Variants of a minibinder against a ureidoglycine aminohydrolase cupin protein

The target was an (S)-ureidoglycine aminohydrolase cupin domain-containing protein from Alphaproteobacteria.

Target sequence: MDALYFYDVTKLGTPEPGAPVPDRVVEGAPTNKTWEIEVTPDGSVSTGIWEVQGGAWRVVKETWEFCTIIEGESELIEDGKEPRRITVGDSFIMRPGHSYIWRVITPTKKIYVIREDV

Starting binder sequence: SLTGEEIKERARELLSKQAYEDVVAAKRAVVMYLKRLAGPNAKIILKSGKKDGKYVTFVVQVDDNEFKVVFKLMENLRYVFESIEVRKV

The predicted pose of the binder on its target:
């Protein structure tokens, strides 16, 4: 195994498809694609690339996640707050135990690192 | 402490209660439930995650028990629990 891995969207294989469960969809018919790149042996940490298009849904976060947006534009909308726009170069943490709306403006792609809350 | 068979039956109940939005969520649910059922000191190894057509299979070893957990990718792009089997290793 090489010492380094470099994320490169032009070298991704076949993604695994997905979509938010119906009760959480708030607009359109959002769908996503996941390219899982690496998972620790105990399964507690995973990293990869994820892409979403076609609507808005309520994210219910059960894990700790760091991510960086690498394509497109979306909004994150916490209850009672103004929308926060996210676009290429933005990095943020999604903490467990929270929920909010993710609204897709243009197809949005992120690099993610997810771990179980410790 | 639960036996491998008891863990299998409890995991079947928990995993069958909902559909999962993507392969990462399904995998996480498997690891999370098996760990919770086996206890905080259980050693977990995710041996493989393999797709065959619309089926995704996770092989997870928990101490001396190996679990084979299968999900089906539905036409609405959600993953639904299909089966779980256990064997000693």
């Amino acid at each position: 195994m090489d010492a380094l891995y470099f994320y490169d969207v032009t070298k991704l294989g076949t993604p695994e498809p997905g979509a938010p469960v119906p009760d959480r969809v708030v607009e359109g018919a959002p769908t996503n694609k996941t390219w899982e790149i690496e998972v620790t042996p105990d399964g507690s940490v995973s990293t990869g690339i994820w892409e979403v298009q076609g609507g808005a849904w309520r994210v219910v976060k059960e894990t700790w996640e760091f991510c960086t947006i690498i394509e497109g534009e979306s909004e994150l909308i916490e209850d009672g707050k103004e929308p926060r726009r996210i676009t290429v170069g933005d990095s943020f943490i999604m903490r467990p135990g929270h929920s909010y709306i993710w609204r897709v403006i243009t197809p949005t792609k992120k690099i993610y690192v997810i771990r179980e809350d410790v | 402490s639960l036996t491998g068979e008891e863990i299998k039956e409890r995991a079947r109940e928990l995993l069958s209660k909902q559909a999962y939005e993507d392969v990462v969520a399904a995998k996480r649910a498997v690891v999370m439930y098996l760990k919770r059922l086996a206890g905080p000191n259980a050693k977990i190894i995710l041996k493989s995650g393999k797709k065959d057509g619309k089926y995704v299979t996770f092989v997870v070893q928990v101490d001396d028990n190996e679990f084979k957990v299968v999900f089906k990718l539905m036409e609405n792009l959600r993953y639904v629990f299909e089966s779980i089997e256990v064997r000693k290793v």

All structures and effects on binding described here were computed rather than measured.

1. The binder edit M32R made the modelled interaction much stronger, and this mutant became the running best. M32, in helix 2, had only grazed target E116, whereas arginine formed salt bridges with both E62 and E116 of the target. A long, positively charged side chain probably suited this acidic pair better than neutral methionine.

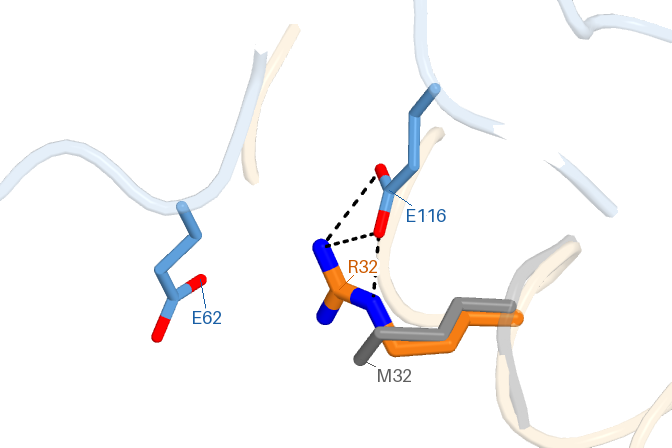
M32R beside target E62 and E116, with the old side chain in gray, the new one in orange and target residues in blue. Each close-up shows one of several predicted models, with close polar atoms joined by dashes; some don't hold up in repeat predictions, and the text doesn't count them.

2. K35W, also in helix 2, was predicted to be damaging and was dropped. Tryptophan rested against target V118 as lysine had, while binder I44 lost contact with target D42. The large ring found no new partner, and removing a positive charge may have been unfavorable near an acidic surface.

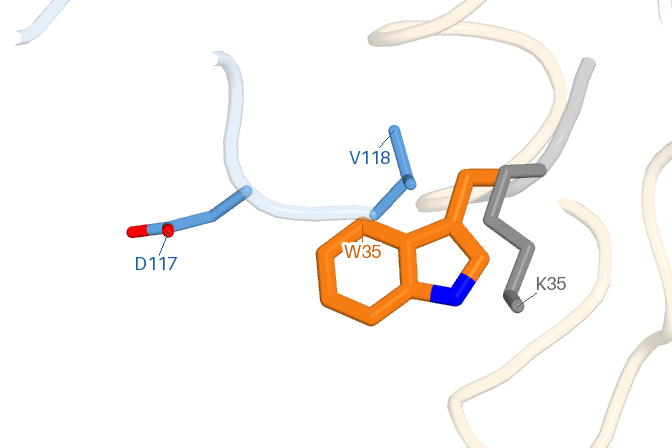
K35W with target D117 and V118.

3. Together, D22N and R28F strengthened the modelled interaction, and both were carried forward. Binder loop residue 22 remained in only marginal contact. In helix 2, R28 had made a salt bridge with target E116 and hydrogen bonds to target G43 and S46. Phenylalanine gave these up but lay across target S44, V45, S46, T63, I114 and E116, and binder V24 gained contact with target E36. The broader packing was a plausible source of the gain, although the edits were not separated.

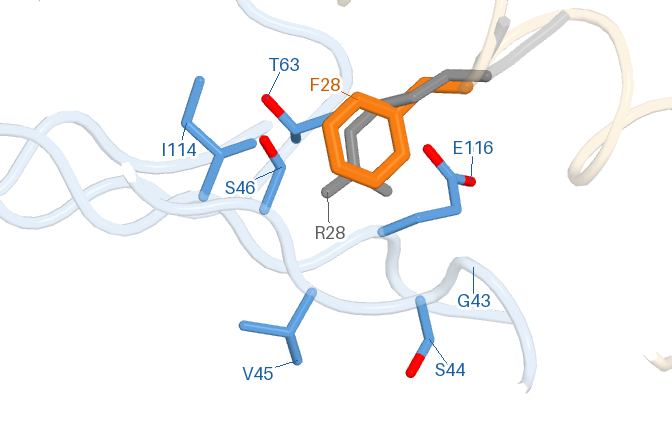
R28F among target G43, S44, V45, S46, T63, I114 and E116.

4. The mutant carrying K27R and L46K was predicted to bind about as well as the running best, which was retained. In helix 2, arginine preserved the salt bridge to target E36 and also reached target V39. In strand 1, residue 46 kept its hydrogen bond to target P41, a bond between backbones that required no particular side chain.

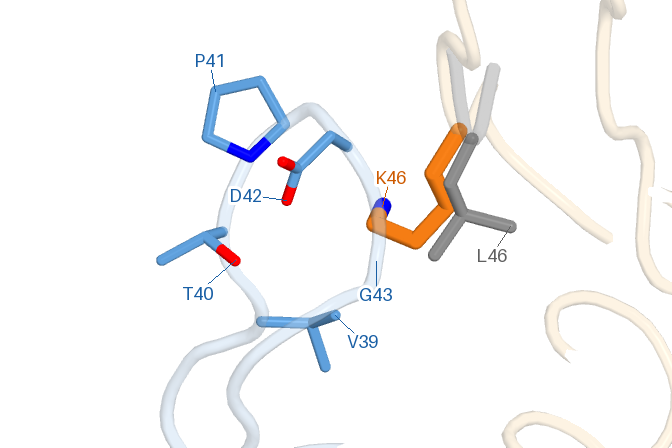
L46K alongside the target segment from V39 to G43.

5. Y79W, in strand 4, was predicted to be tolerated, but it offered no advantage and was not kept. Tryptophan maintained the hydrogen bond to the backbone of target P17, although both it and binder L77 ceased to pack against that proline. The indole NH could presumably stand in for the tyrosine hydroxyl as a donor.

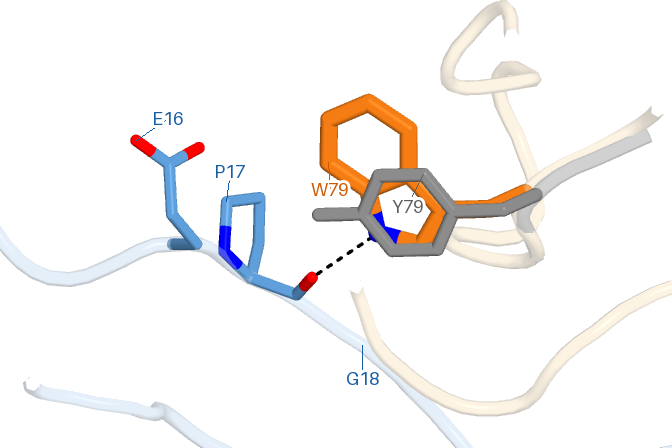
Y79W with target E16, P17 and G18.

6. With R32D, the modelled interaction became much weaker, and the edit was rejected. Arginine had paired with target E62 and E116; the mutant could not be placed reliably on the target, so its contacts were unknown. Repulsion between aspartate and the two glutamates was a likely cause.

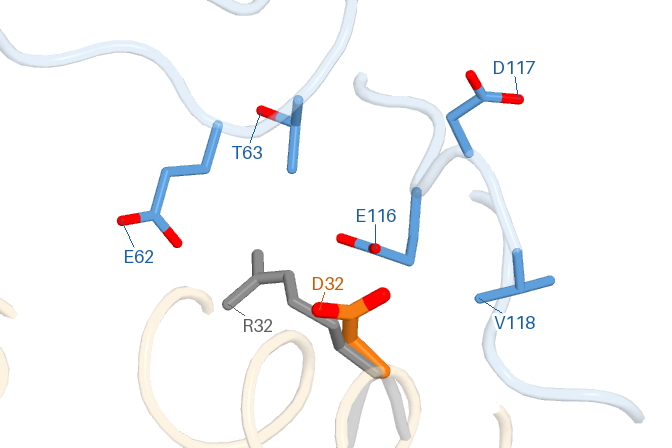
R32D superimposed on the earlier design's pose, near target E62, T63 and E116.

7. Combining F28R with Y79W was predicted to be highly damaging, and neither was kept. The restored arginine bonded to target E36 and Y112 but lost most of the ring's packing. Binder W79 had no stable contact, binder L73 and L77 left target P17, and binder E21 lost its backbone hydrogen bond to target A19. Since Y79W alone had been tolerated, the result pointed to the loss of F28, possibly aggravated by the second edit.

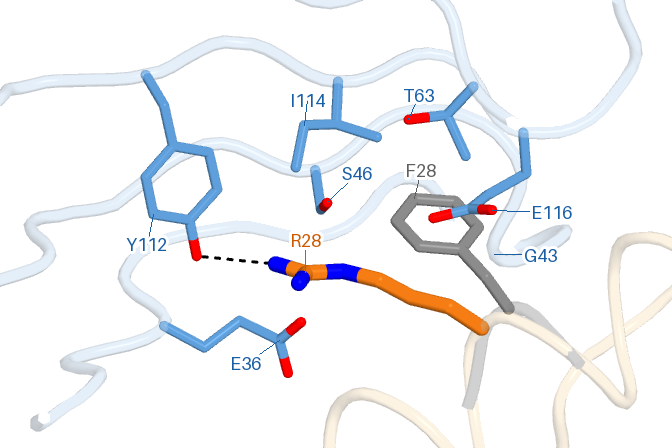
F28R with target residues including E36, S46, Y112, I114 and E116.

8. E21M and V31F jointly weakened the modelled interaction, so the running best stood. In the binder loop, methionine retained the backbone hydrogen bond to target A19 and added contact with target P20. In helix 2, F31 reached target D42 as well as G43, while binder L46 lost its contact with that glycine. The ring may have crowded this target loop, but the loss could not be assigned to either edit.

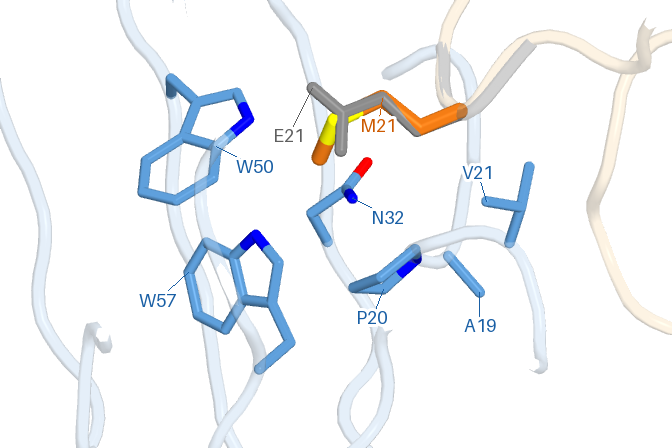
E21M near target A19, P20, V21, N32, W50 and W57.

9. Y79V made the modelled interaction much weaker and was discarded. Tyrosine had both packed against target P17 and hydrogen-bonded to its backbone, whereas valine made no lasting contact. Binder L73 also lost its hold on that proline. Unlike tryptophan, the short valine side chain had no donor group and probably lacked the reach to secure this part of strand 4.

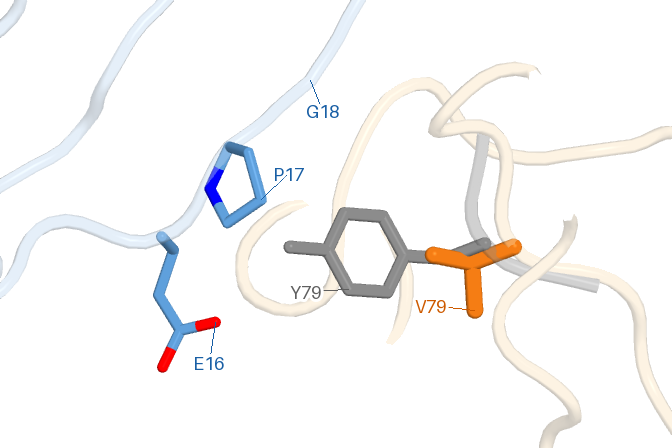
Y79V beside target E16, P17 and G18.

10. The strand 1 edit K51Y left the modelled interaction essentially unchanged and was not adopted. The salt bridge to target E16 disappeared, but tyrosine lay against both E16 and P17 of the target. Either the new packing compensated or the charge pair had contributed little.

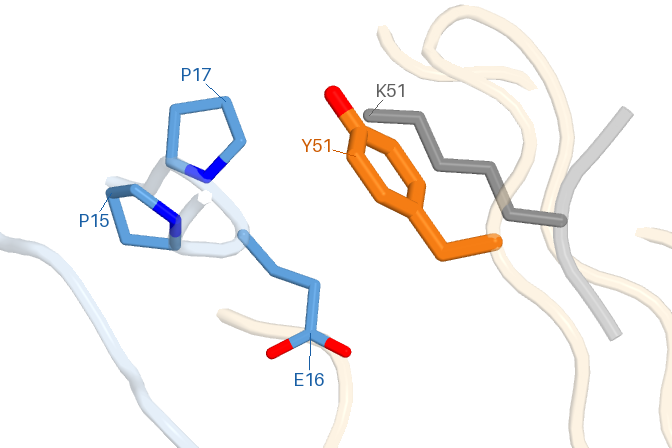
K51Y with target P15, E16 and P17.

11. K27T was predicted to be severely damaging, and lysine was retained. K27 had formed a salt bridge with target E36, and no dependable arrangement of the complex emerged for the mutant. Because arginine had preserved that bridge in mutant 4, the position appeared to need length and positive charge, both of which threonine lacked.

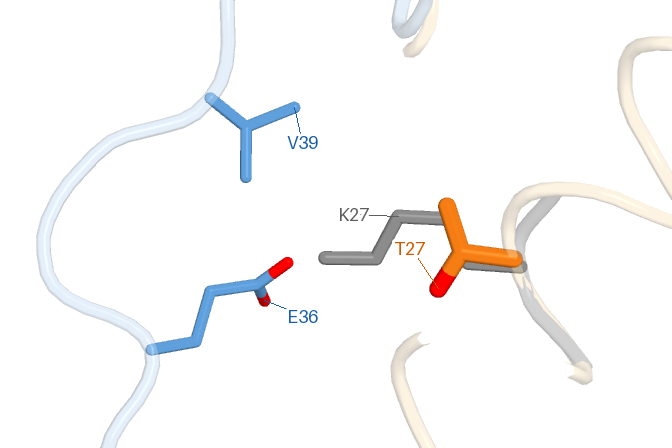
K27T superimposed on the earlier design's pose, near target E36 and V39.

12. R78N, in strand 4, was predicted to be advantageous, and the mutant became the running best. Arginine had lain against target V21 and P22. Asparagine kept the valine contact, gave up the proline and formed a hydrogen bond to the backbone of target A19. A compact amide may have fitted this loop better than a long, flexible side chain.

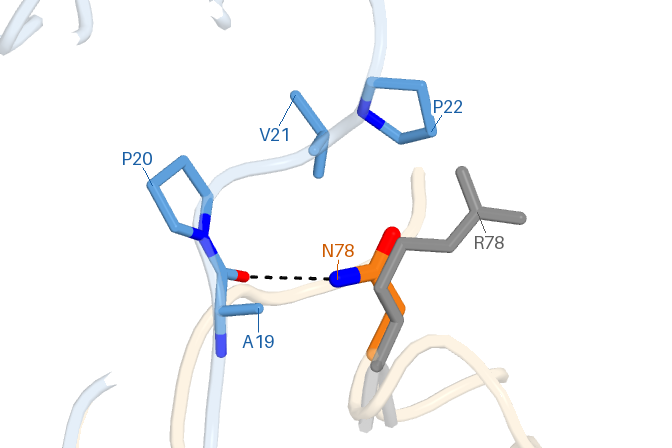
R78N alongside target A19, P20, V21 and P22.

13. The modelled interaction got weaker with R32Y and L77Y, and both were dropped. Y32 touched target E116 and V118 and made a backbone hydrogen bond with that glutamate, but the salt bridges to target E62 and E116 were gone. In strand 4, Y77 kept leucine's packing against target P17, G18 and T31 but lost the backbone hydrogen bond to target A19. Either loss could have contributed.

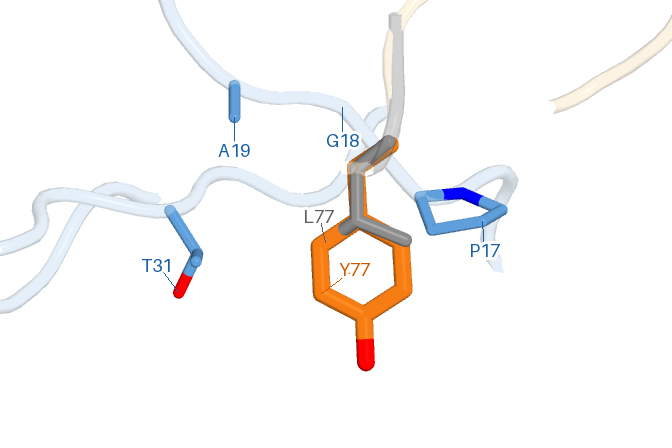
L77Y with target P17, G18, A19 and T31.

14. V23A paired with L46K was predicted to be damaging and was not carried forward. Alanine, in helix 2, still touched target E16, and K46 retained all of leucine's contacts. Elsewhere, binder V31 lost contact with target G43 and binder F28 gained one with target T63. These changes did not clearly explain the result. The tolerance of L46K in mutant 4 cast suspicion on the smaller side chain at position 23, but V23A was not tested alone.

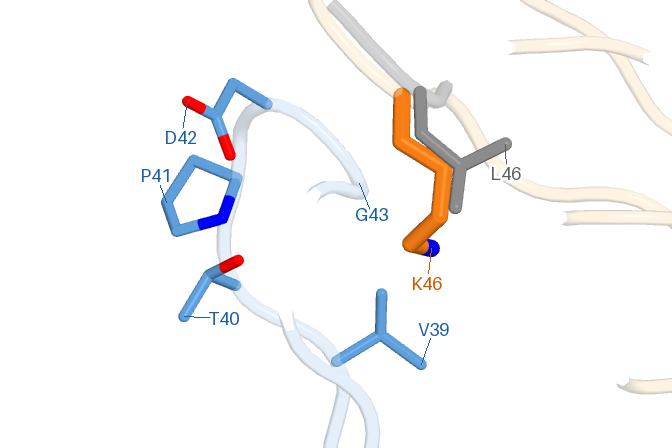
L46K beside target V39, T40, P41, D42 and G43.

15. R32K was predicted to be tolerated, with no gain, so arginine stayed. Lysine kept the salt bridge to target E62 and still lay against target E116, although it no longer formed a salt bridge there. Taken with the methionine, aspartate and tyrosine variants, this suggested that positive charge mattered more than arginine's ability to bridge both glutamates.

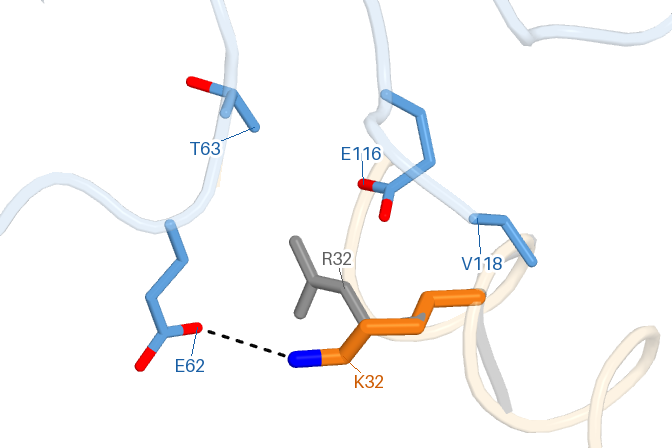
R32K with target E62, T63, E116 and V118.

16. The helix 2 edit V24R greatly weakened the modelled interaction and was rejected. Valine had rested against target E36, but the mutant had no trustworthy placement from which to read contacts. Despite the nearby negative charge, arginine was probably too large for the space between the helix and the target's strands.

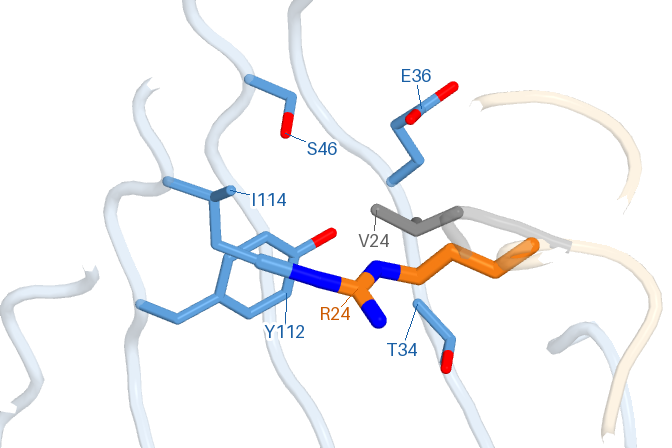
V24R near target T34, E36, S46, Y112 and I114.

17. F28Y and R36E together were predicted to be damaging, leaving the running best in place. Tyrosine kept much of phenylalanine's packing and added hydrogen bonds to target S46 and I114. However, binder V24 lost contact with target E36, and binder R32 lost its salt bridge to target E116. Binder residue 36, in helix 2, had no persistent contact before or after. Accommodating the hydroxyl, or adding negative charge near an acidic target, might have been responsible; the pair did not distinguish these possibilities.

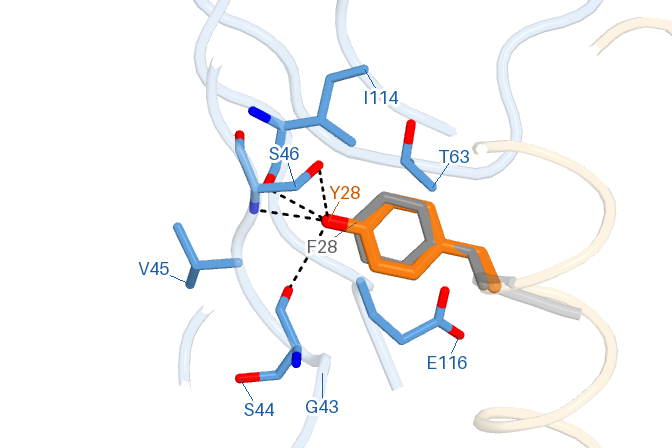
F28Y among target S44, V45, S46, T63, I114 and E116.

18. On its own, K27R made no appreciable difference to the modelled interaction and was not kept. Arginine again preserved the salt bridge to target E36 and touched target V39, while binder V24 and V31 lost their contacts with target E36 and G43, respectively. Either long, basic side chain appeared sufficient here.

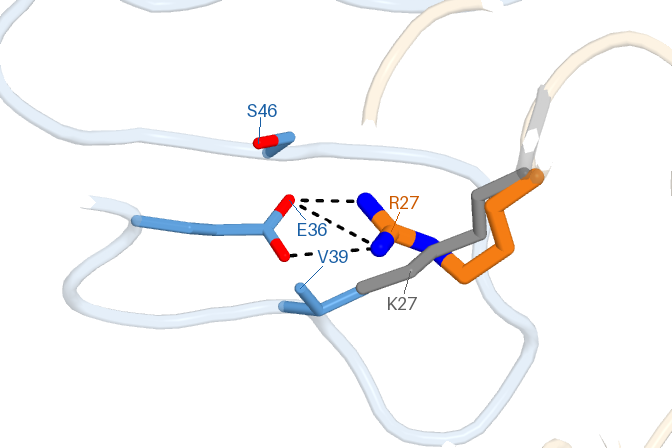
K27R with target E36, V39 and S46.

The best design overall was mutant 12, which carried D22N, R28F, M32R and R78N. Its modelled interaction was much stronger than that of the starting binder, and its interface was predicted with confidence.

Final binder sequence: SLTGEEIKERARELLSKQAYENVVAAKFAVVRYLKRLAGPNAKIILKSGKKDGKYVTFVVQVDDNEFKVVFKLMENLNYVFESIEVRKV

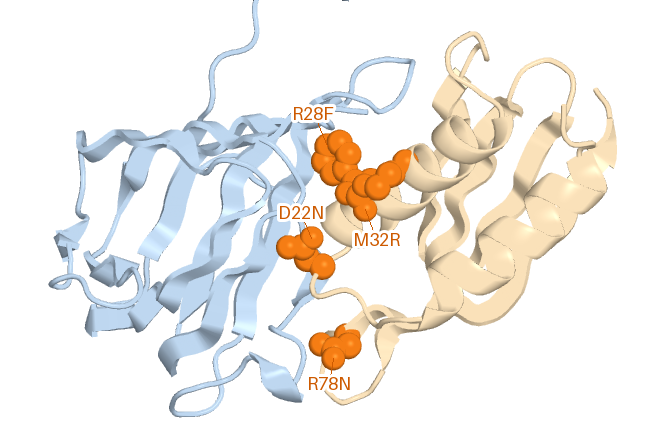
The final complex, with the target in pale blue, the binder in pale orange and side chains that differ from the start as orange spheres.

Against this target, the predictions favored a binder helix with long, basic side chains flanking an aromatic ring. Lysine or arginine served at position 27, opposite target E36, and at position 32, opposite target E62 and E116. Between them, the best designs had phenylalanine at position 28, spread over target S44 to S46, I114 and E116. Valine was favored over arginine at binder position 24 and, less certainly, over alanine at 23.

Along the target segment from P17 to V21, the predictions favored close packing and hydrogen bonds to the backbone. Binder position 79 called for an aromatic donor, tyrosine or a tolerated tryptophan, and position 78 for asparagine over arginine, with L73 and L77 packing nearby. Binder positions 46 and 51 appeared more permissive. The predictions argued most strongly against a short, neutral residue at 27, an acid at 32, a long, charged residue at 24 and a small, nonpolar one at 79. Larger rings at 31, 35 or 77 appeared only in mutants with weaker modelled interactions, although only the edit at 35 was tested alone.